A tryptophan, flanked by hydrophobic strand residues and an acidic loop, marked the binding site on the target, the autoproteolytic subunit of translesion error-prone DNA polymerase V from Methylophilus.

Target sequence: MQHVIPICQQPSVVLIPFFEGKVRAGQSRFASAAQDYEMKALDLNELLITDPPATFIVQVAKEADSMIDAGIFPGSKLIVNKALGPKAKSSNIVIAIVDGEFVVKRLYKRLKVVRLLSENKAKAYPPIEFSEGQELVIWGVVQHVIHSFD

Starting minibinder, 93 residues: GSRHRLKKRLEIILSESDKETLLSFLAGGPTVRMSFEFDIDESEESIRERFFAEARRRVPGSSDANLERAADLIAELAQELAKSVRNALARNQ

This is the structural model for those sequences.
Amino acid sequence: MQHVIPICQQPSVVLIPFFEGKVRAGQSRFASAAQDYEMKALDLNELLITDPPATFIVQVAKEADSMIDAGIFPGSKLIVNKALGPKAKSSNIVIAIVDGEFVVKRLYKRLKVVRLLSENKAKAYPPIEFSEGQELVIWGVVQHVIHSFD
Amino acid sequence: GSRHRLKKRLEIILSESDKETLLSFLAGGPTVRMSFEFDIDESEESIRERFFAEARRRVPGSSDANLERAADLIAELAQELAKSVRNALARNQ
């Protein structure tokens, strides 16, 4: 089943203040806790999106629980970099296309062995195995997961 | 059999305007949900054109440039899905 794939057109700027304390040692009288605090604007697009033209958000289906022990729950949103798909490395969490369906799995790639692994300790999901010469299509690499409660 | 009967469906969410933002989408901002069906043998150009036409009907507030970008991405994705289906069918012969 195909999940929602949003189209990201341009970054938005949301400035979220957060406090970062700094302590300066020395002879200056200006070094105090109140003066050492710096309010920084946090831009979520800069924090979460390193390659905007190649970045998509994918929603995990309500029945998809194969990756819950990686922190990916039904209804989670995934920030995916499509440009990293061809360069995906072992241990990356990837969006792959298998038999015409999107799947979210952990990539295992070592020497000539390629597998897509689930991470759910409560349920057995067999690895998806790939033989030498069999094509694996990795559509993108998952960079972040965002899960909203309620 | 006829491969003209083999189709795939994509579920797509589009922003209602050219202002597409990560935060507005994550926060449930105004969007249009679109179901788009294509034949696994359909050309990339046909998919692109049909998607653009449907998206323009569904999201009249979005610019042609934005919808053309969406159509390019969806056509590429649809071709990858169609190839995967064809490869799976070939393995079962």

The binder met the target mainly through helices 1 and 3, with help from strand 1. Each candidate was compared with the baseline, the best design up to that point. All structures and outcomes here were computed, so a prediction, not an assay, decided each verdict.

## Candidate 1: position 15

As I read the prediction, serine 15 to proline was a non-event for binding. Neither residue held a steady target contact from this spot in strand 1. The pose shifted: binder Asn87 gained a hydrogen bond to target Glu135, while binder Leu26 left target Lys77. The baseline stood.

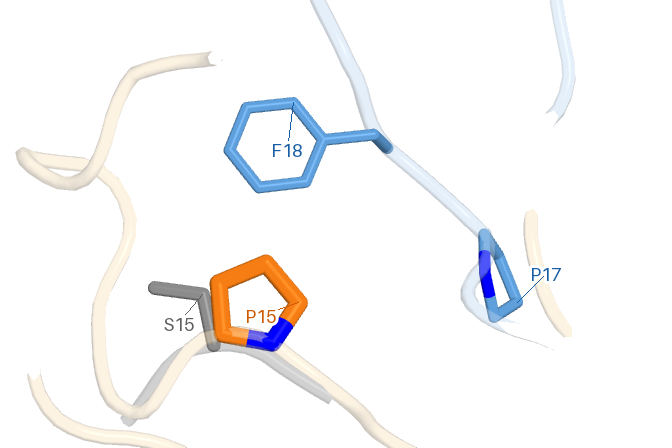
Serine 15 to proline near target Pro17 and Phe18, with the old side chain gray, the new one orange and target residues blue. These views use one predicted model apiece and draw its polar contacts as dashes; only those that persist from model to model count as bonds in the text.

## Candidate 2: positions 9, 18 and 81

The variant with arginine 9 to alanine, aspartate 18 to glutamine and leucine 81 to histidine was set against the baseline, and its predicted binding was far inferior. It could not be placed reliably on the target. Of the original residues, only Leu81 had a steady contact, against target Ile97. Losing that hydrophobic fit was a plausible cause, though not an isolated one.

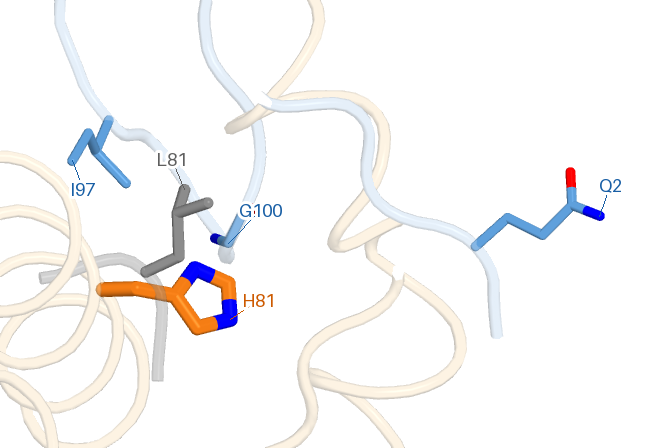
Leucine 81 to histidine, with target Gln2, Ile97 and Gly100.

## Candidate 3: positions 20, 21 and 26

Glutamate 20 to aspartate, threonine 21 to aspartate and leucine 26 to phenylalanine made predicted binding no different. In the binder's loop, position 20 lost its faint contacts, and position 21 traded packing against target Ser12 for glancing ones. In helix 1, Phe26 kept target Lys77 and Ile146 and added Ile57. None was carried forward.

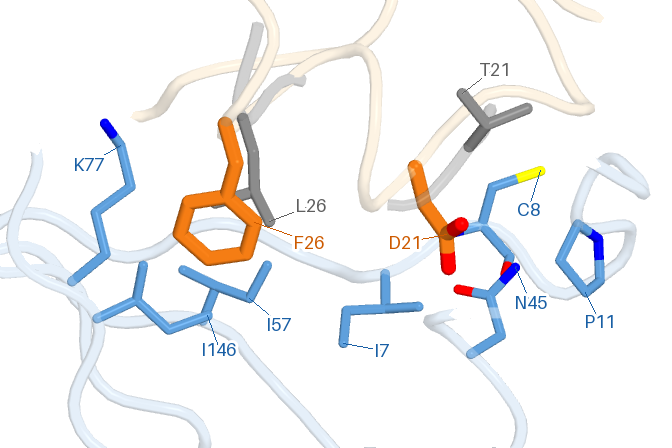
Leucine 26 to phenylalanine and threonine 21 to aspartate, with target Cys8, Pro11, Asn45, Ile57, Lys77 and Ile146.

## Candidate 4: positions 12, 18 and 87

When isoleucine 12 to asparagine, aspartate 18 to asparagine and asparagine 87 to tyrosine were introduced, binding was predicted to weaken sharply. No trustworthy pose emerged. Binder Ile12 had only grazed target Ile5, binder Asn87 had brushed target Glu135, and binder Asp18 had lacked a steady partner, so the old contacts did not explain the loss.

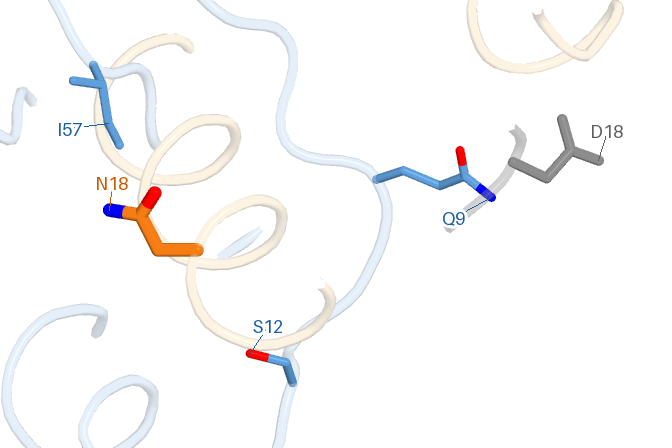
Aspartate 18 to asparagine, overlaid on the earlier pose, with target Gln9, Ser12 and Ile57.

## Candidate 5: positions 12, 15 and 88

For the binder carrying isoleucine 12 to valine, serine 15 to proline and alanine 88 to lysine, modelled association was favored over the baseline. In strand 1, Val12 skimmed target Ile5 and Pro6, and Pro15 settled against target Cys8 and Gln9. Nearby, binder Leu10 and Glu11 engaged target Pro6 and Gln2, respectively.

In helix 3, Lys88 lay against target Asp99 as alanine had, perhaps adding charge complementarity. Proline alone had made no difference, and no single mutation could take the credit. All three entered the baseline.

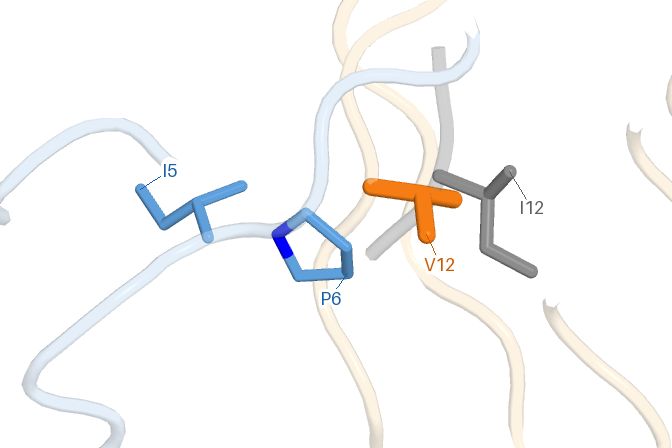
Isoleucine 12 to valine, with target Ile5 and Pro6.

## Candidate 6: position 20

To my eye, glutamate 20 to tyrosine was neutral for predicted binding. Glu20 had made a backbone hydrogen bond to target Gln9, whereas the tyrosine found no lasting partner. In the shifted pose, strand 1 lost contacts while binder Leu22 reached target Ile49 and binder Leu73 reached target Lys82, possibly an even trade. Glutamate stayed.

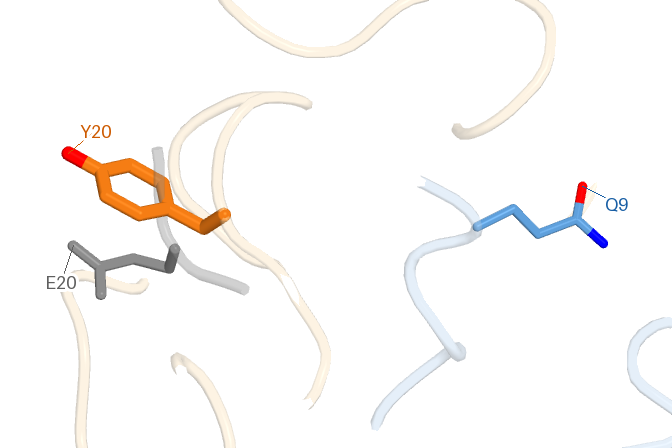
Glutamate 20 to tyrosine, with target Gln9.

## Candidate 7: position 77

Set against the baseline, the leucine 77 to threonine variant showed superior computed binding. From helix 3, leucine had rested on target Pro6, Phe102 and Trp139. Threonine gave up the proline, kept both aromatic rings and formed a hydrogen bond to Trp139. Its methyl and hydroxyl groups probably suited a tryptophan, whose greasy ring carries a polar NH.

The pose also moved, bringing binder Leu10 onto target Phe102 and binder Phe25 onto target Ile57. Thr77 was carried forward.

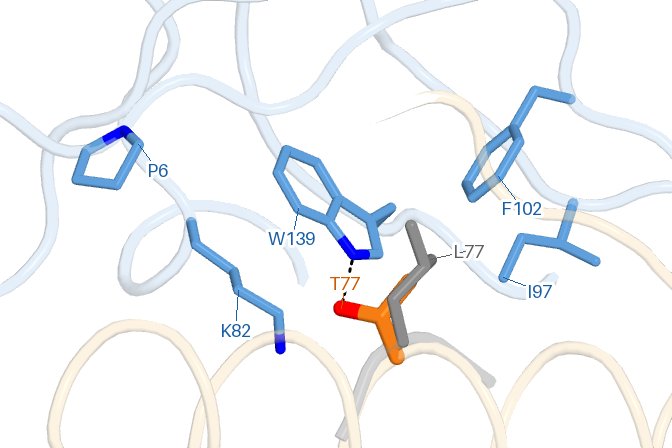
Leucine 77 to threonine, with target Pro6, Phe102 and Trp139.

## Candidate 8: position 81

Leucine 81 to lysine made predicted binding far weaker. Leucine had covered target Gly100 and Phe102. Lysine kept the glycine and formed a salt bridge with target Glu101 but left the ring, and binder Lys8 lost its hydrogen bond to the target's Gly100 backbone. An ion pair apparently could not replace hydrophobic packing, a reading that also fit the earlier histidine.

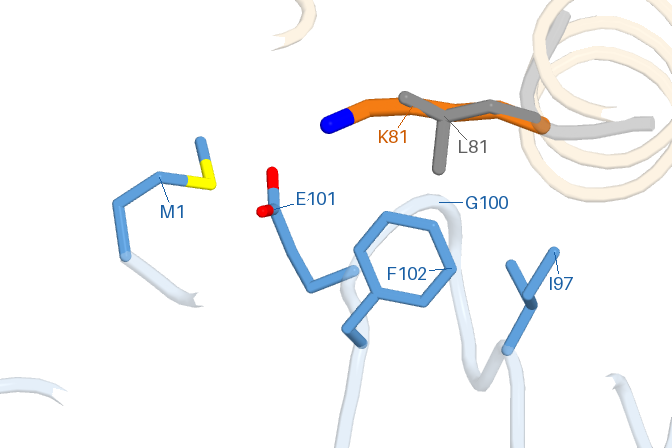
Leucine 81 to lysine, with target Ile97, Gly100, Glu101 and Phe102.

## Candidate 9: position 21

With threonine 21 to isoleucine introduced, binding was expected to weaken. Threonine had just brushed target Ser12, while isoleucine leaned on target Ile7 and Cys8. Added packing did not explain a loss, although a hydrophobic side chain may have drawn the binder's loop into a less favorable arrangement.

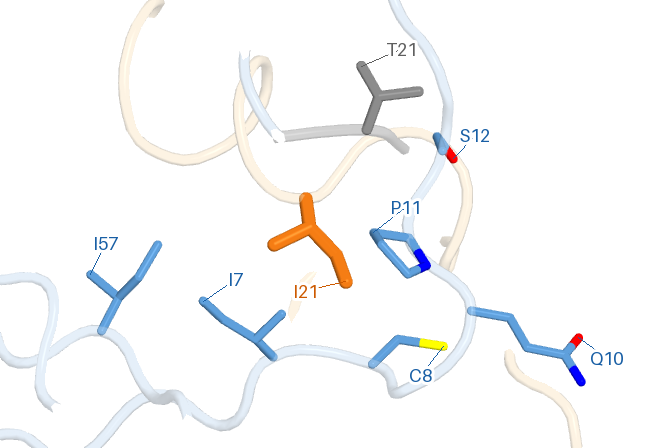
Threonine 21 to isoleucine, with target Ile7, Cys8 and Ser12.

## Candidate 10: positions 69, 76 and 91

For the binder carrying arginine 69 to asparagine, glutamate 76 to aspartate and arginine 91 to lysine, predicted association was disfavored relative to the baseline. Along helix 3, position 69 had no steady contact either way, and Asp76 preserved the salt bridge to target Lys82. Lys91 lost arginine's salt bridge to target Asp99 and scarcely reached target Gln134. That made it the likeliest cause, since lysine lacks arginine's reach and forked hydrogen-bonding head.

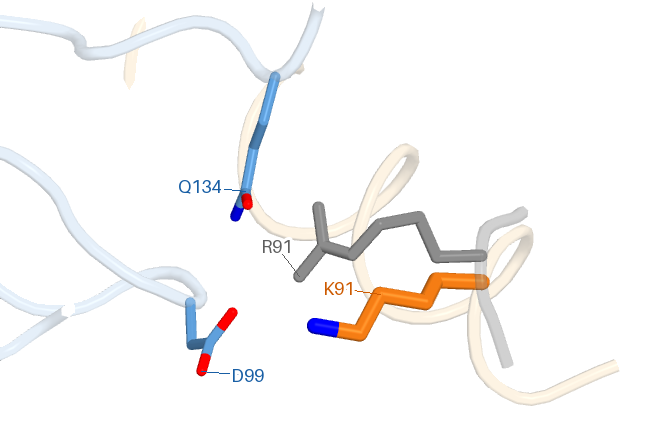
Arginine 91 to lysine, with target Asp99 and Gln134.

## Candidate 11: positions 9, 21 and 84

The way I saw it, arginine 9 to tyrosine, threonine 21 to methionine and serine 84 to glutamine amounted to a large loss for predicted binding. Tyr9 grazed target Cys8, and Met21 moved onto target Phe18. Gln84 kept serine's hydrogen bonds to the target backbone at Asp99 and Gly100 and also bonded to that of Ile97.

However, binder Thr77 no longer packed against target Trp139, and binder Glu80 lost its salt bridge to target Lys82. The longer glutamine may have nudged helix 3, though another hydrophobic residue at position 21 was also suspect.

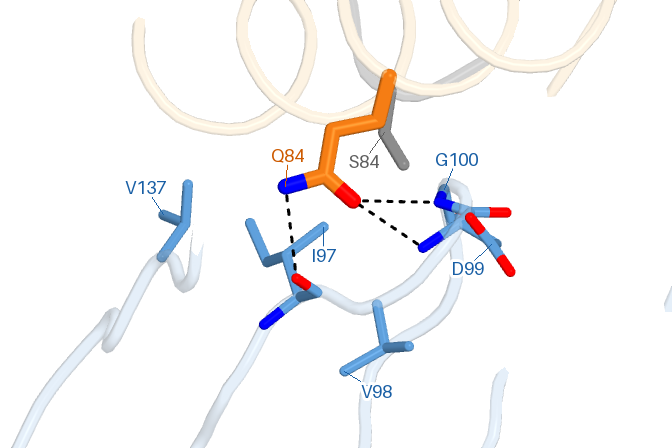
Serine 84 to glutamine, with target Ile97, Asp99 and Gly100.

## Candidate 12: position 88

The lysine 88 to leucine variant was compared with the baseline, and its computed binding was indistinguishable. Both side chains lay against target Asp99, suggesting that a positive charge was not needed here. Lysine stayed.

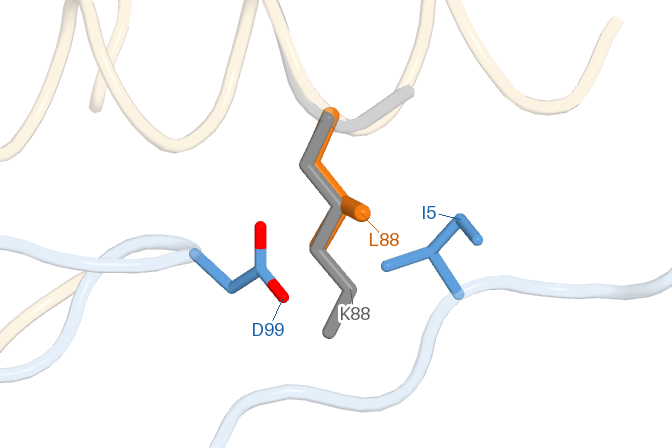
Lysine 88 to leucine, with target Ile5 and Asp99.

## Candidate 13: positions 23, 25 and 77

Leucine 23 to aspartate, phenylalanine 25 to proline and threonine 77 to leucine made modelled binding much weaker. In a shifted pose, Asp23 abandoned target Val14 and Leu44, Pro25 lost target Ile5, Ile57 and Lys77, and binder Leu77 lacked the hydrogen bond to target Trp139. Placing a charge and a helix-breaking proline in helix 1 probably compounded the reversal of an earlier gain.

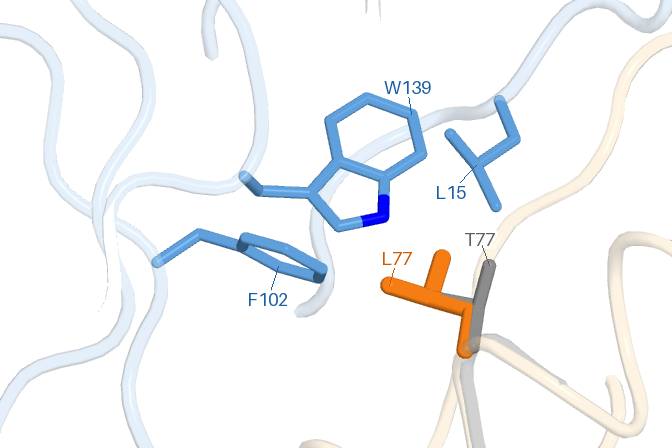
Threonine 77 to leucine, with target Leu15, Phe102 and Trp139.

## Candidate 14: position 23

When leucine 23 to histidine was introduced, binding was predicted to stay about the same. Histidine held on to target Leu44 but released Val14, and binder Arg69 gained a hydrogen bond to the backbone of target Pro53. The ring seemed an adequate packing substitute, but leucine remained in the baseline.

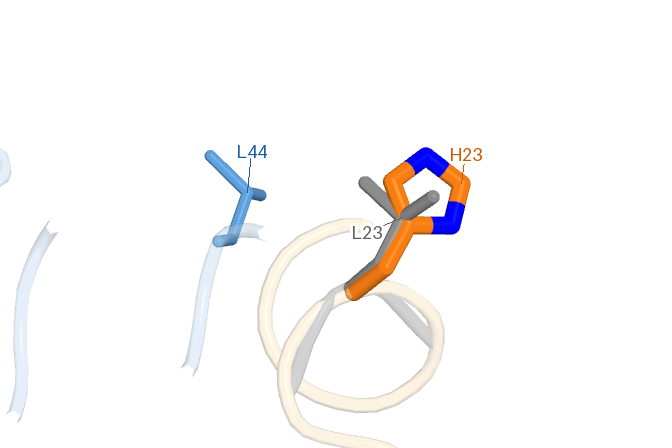
Leucine 23 to histidine, with target Leu44.

## Candidate 15: positions 26, 73 and 88

For the binder carrying leucine 26 to phenylalanine, leucine 73 to isoleucine and lysine 88 to alanine, computed association was disfavored relative to the baseline. Phe26 spread from target Ile146 onto Ile57, Lys77 and Ile79, and Ala88 still met target Asp99. Ile73 kept target Phe56 but lost Val4 and Lys82. Since Phe26 and a change at position 88 had been tolerated before, the branched isoleucine was the leading, unproven suspect.

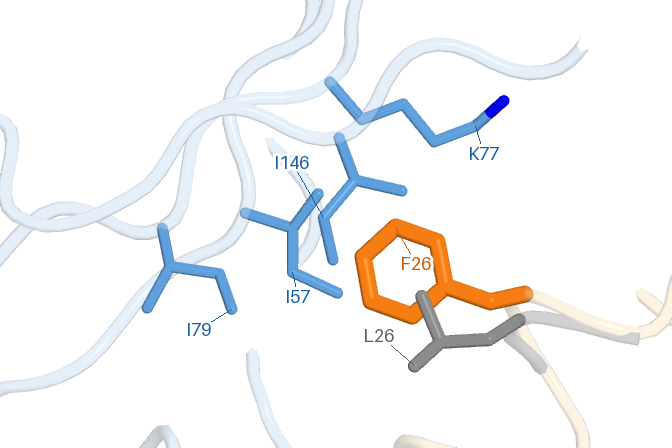
Leucine 26 to phenylalanine, with target Ile57, Lys77, Ile79 and Ile146.

## The design and the site

Candidate 7 ranked best overall, carrying Val12, Pro15, Thr77 and Lys88. Its interface was confidently modelled, and its predicted binding was far better than that of the start.

Final sequence: GSRHRLKKRLEVILPESDKETLLSFLAGGPTVRMSFEFDIDESEESIRERFFAEARRRVPGSSDANLERAADLIAETAQELAKSVRNKLARNQ

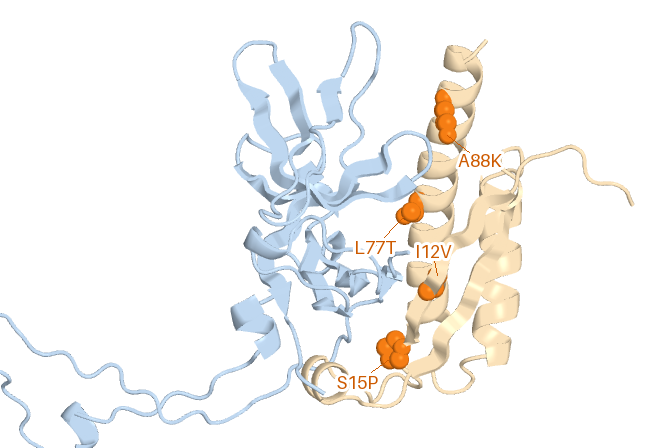
The whole final complex, with the target pale blue, the binder pale orange and side chains that differ from the start as orange spheres.

Along binder helix 3, the predictions most clearly favored a small hydrogen-bonding threonine at 77 beside target Trp139 and a hydrophobic leucine at 81 against target Phe102. Combined mutations pointed less firmly to leucine at 73, a compact serine at 84 for the target's loop backbone, and arginine at 91 for target Asp99. Acidic residues at 76 and 80 paired with target Lys82.

Helix 1 supplied hydrophobic packing through Leu22, Leu23, Phe25 and Leu26. Strand 1 lay along the target's N-terminal segment, with binder Lys8 engaging target Gly100 and Glu101. Binder positions 20 and 88 tolerated change, and 23 accepted histidine.

The predictions disfavored lysine at 81, isoleucine at 21 and leucine at 77, and, with less certainty, histidine at 81, aspartate at 23 and proline at 25. Extra contacts alone were no reliable sign of better predicted binding.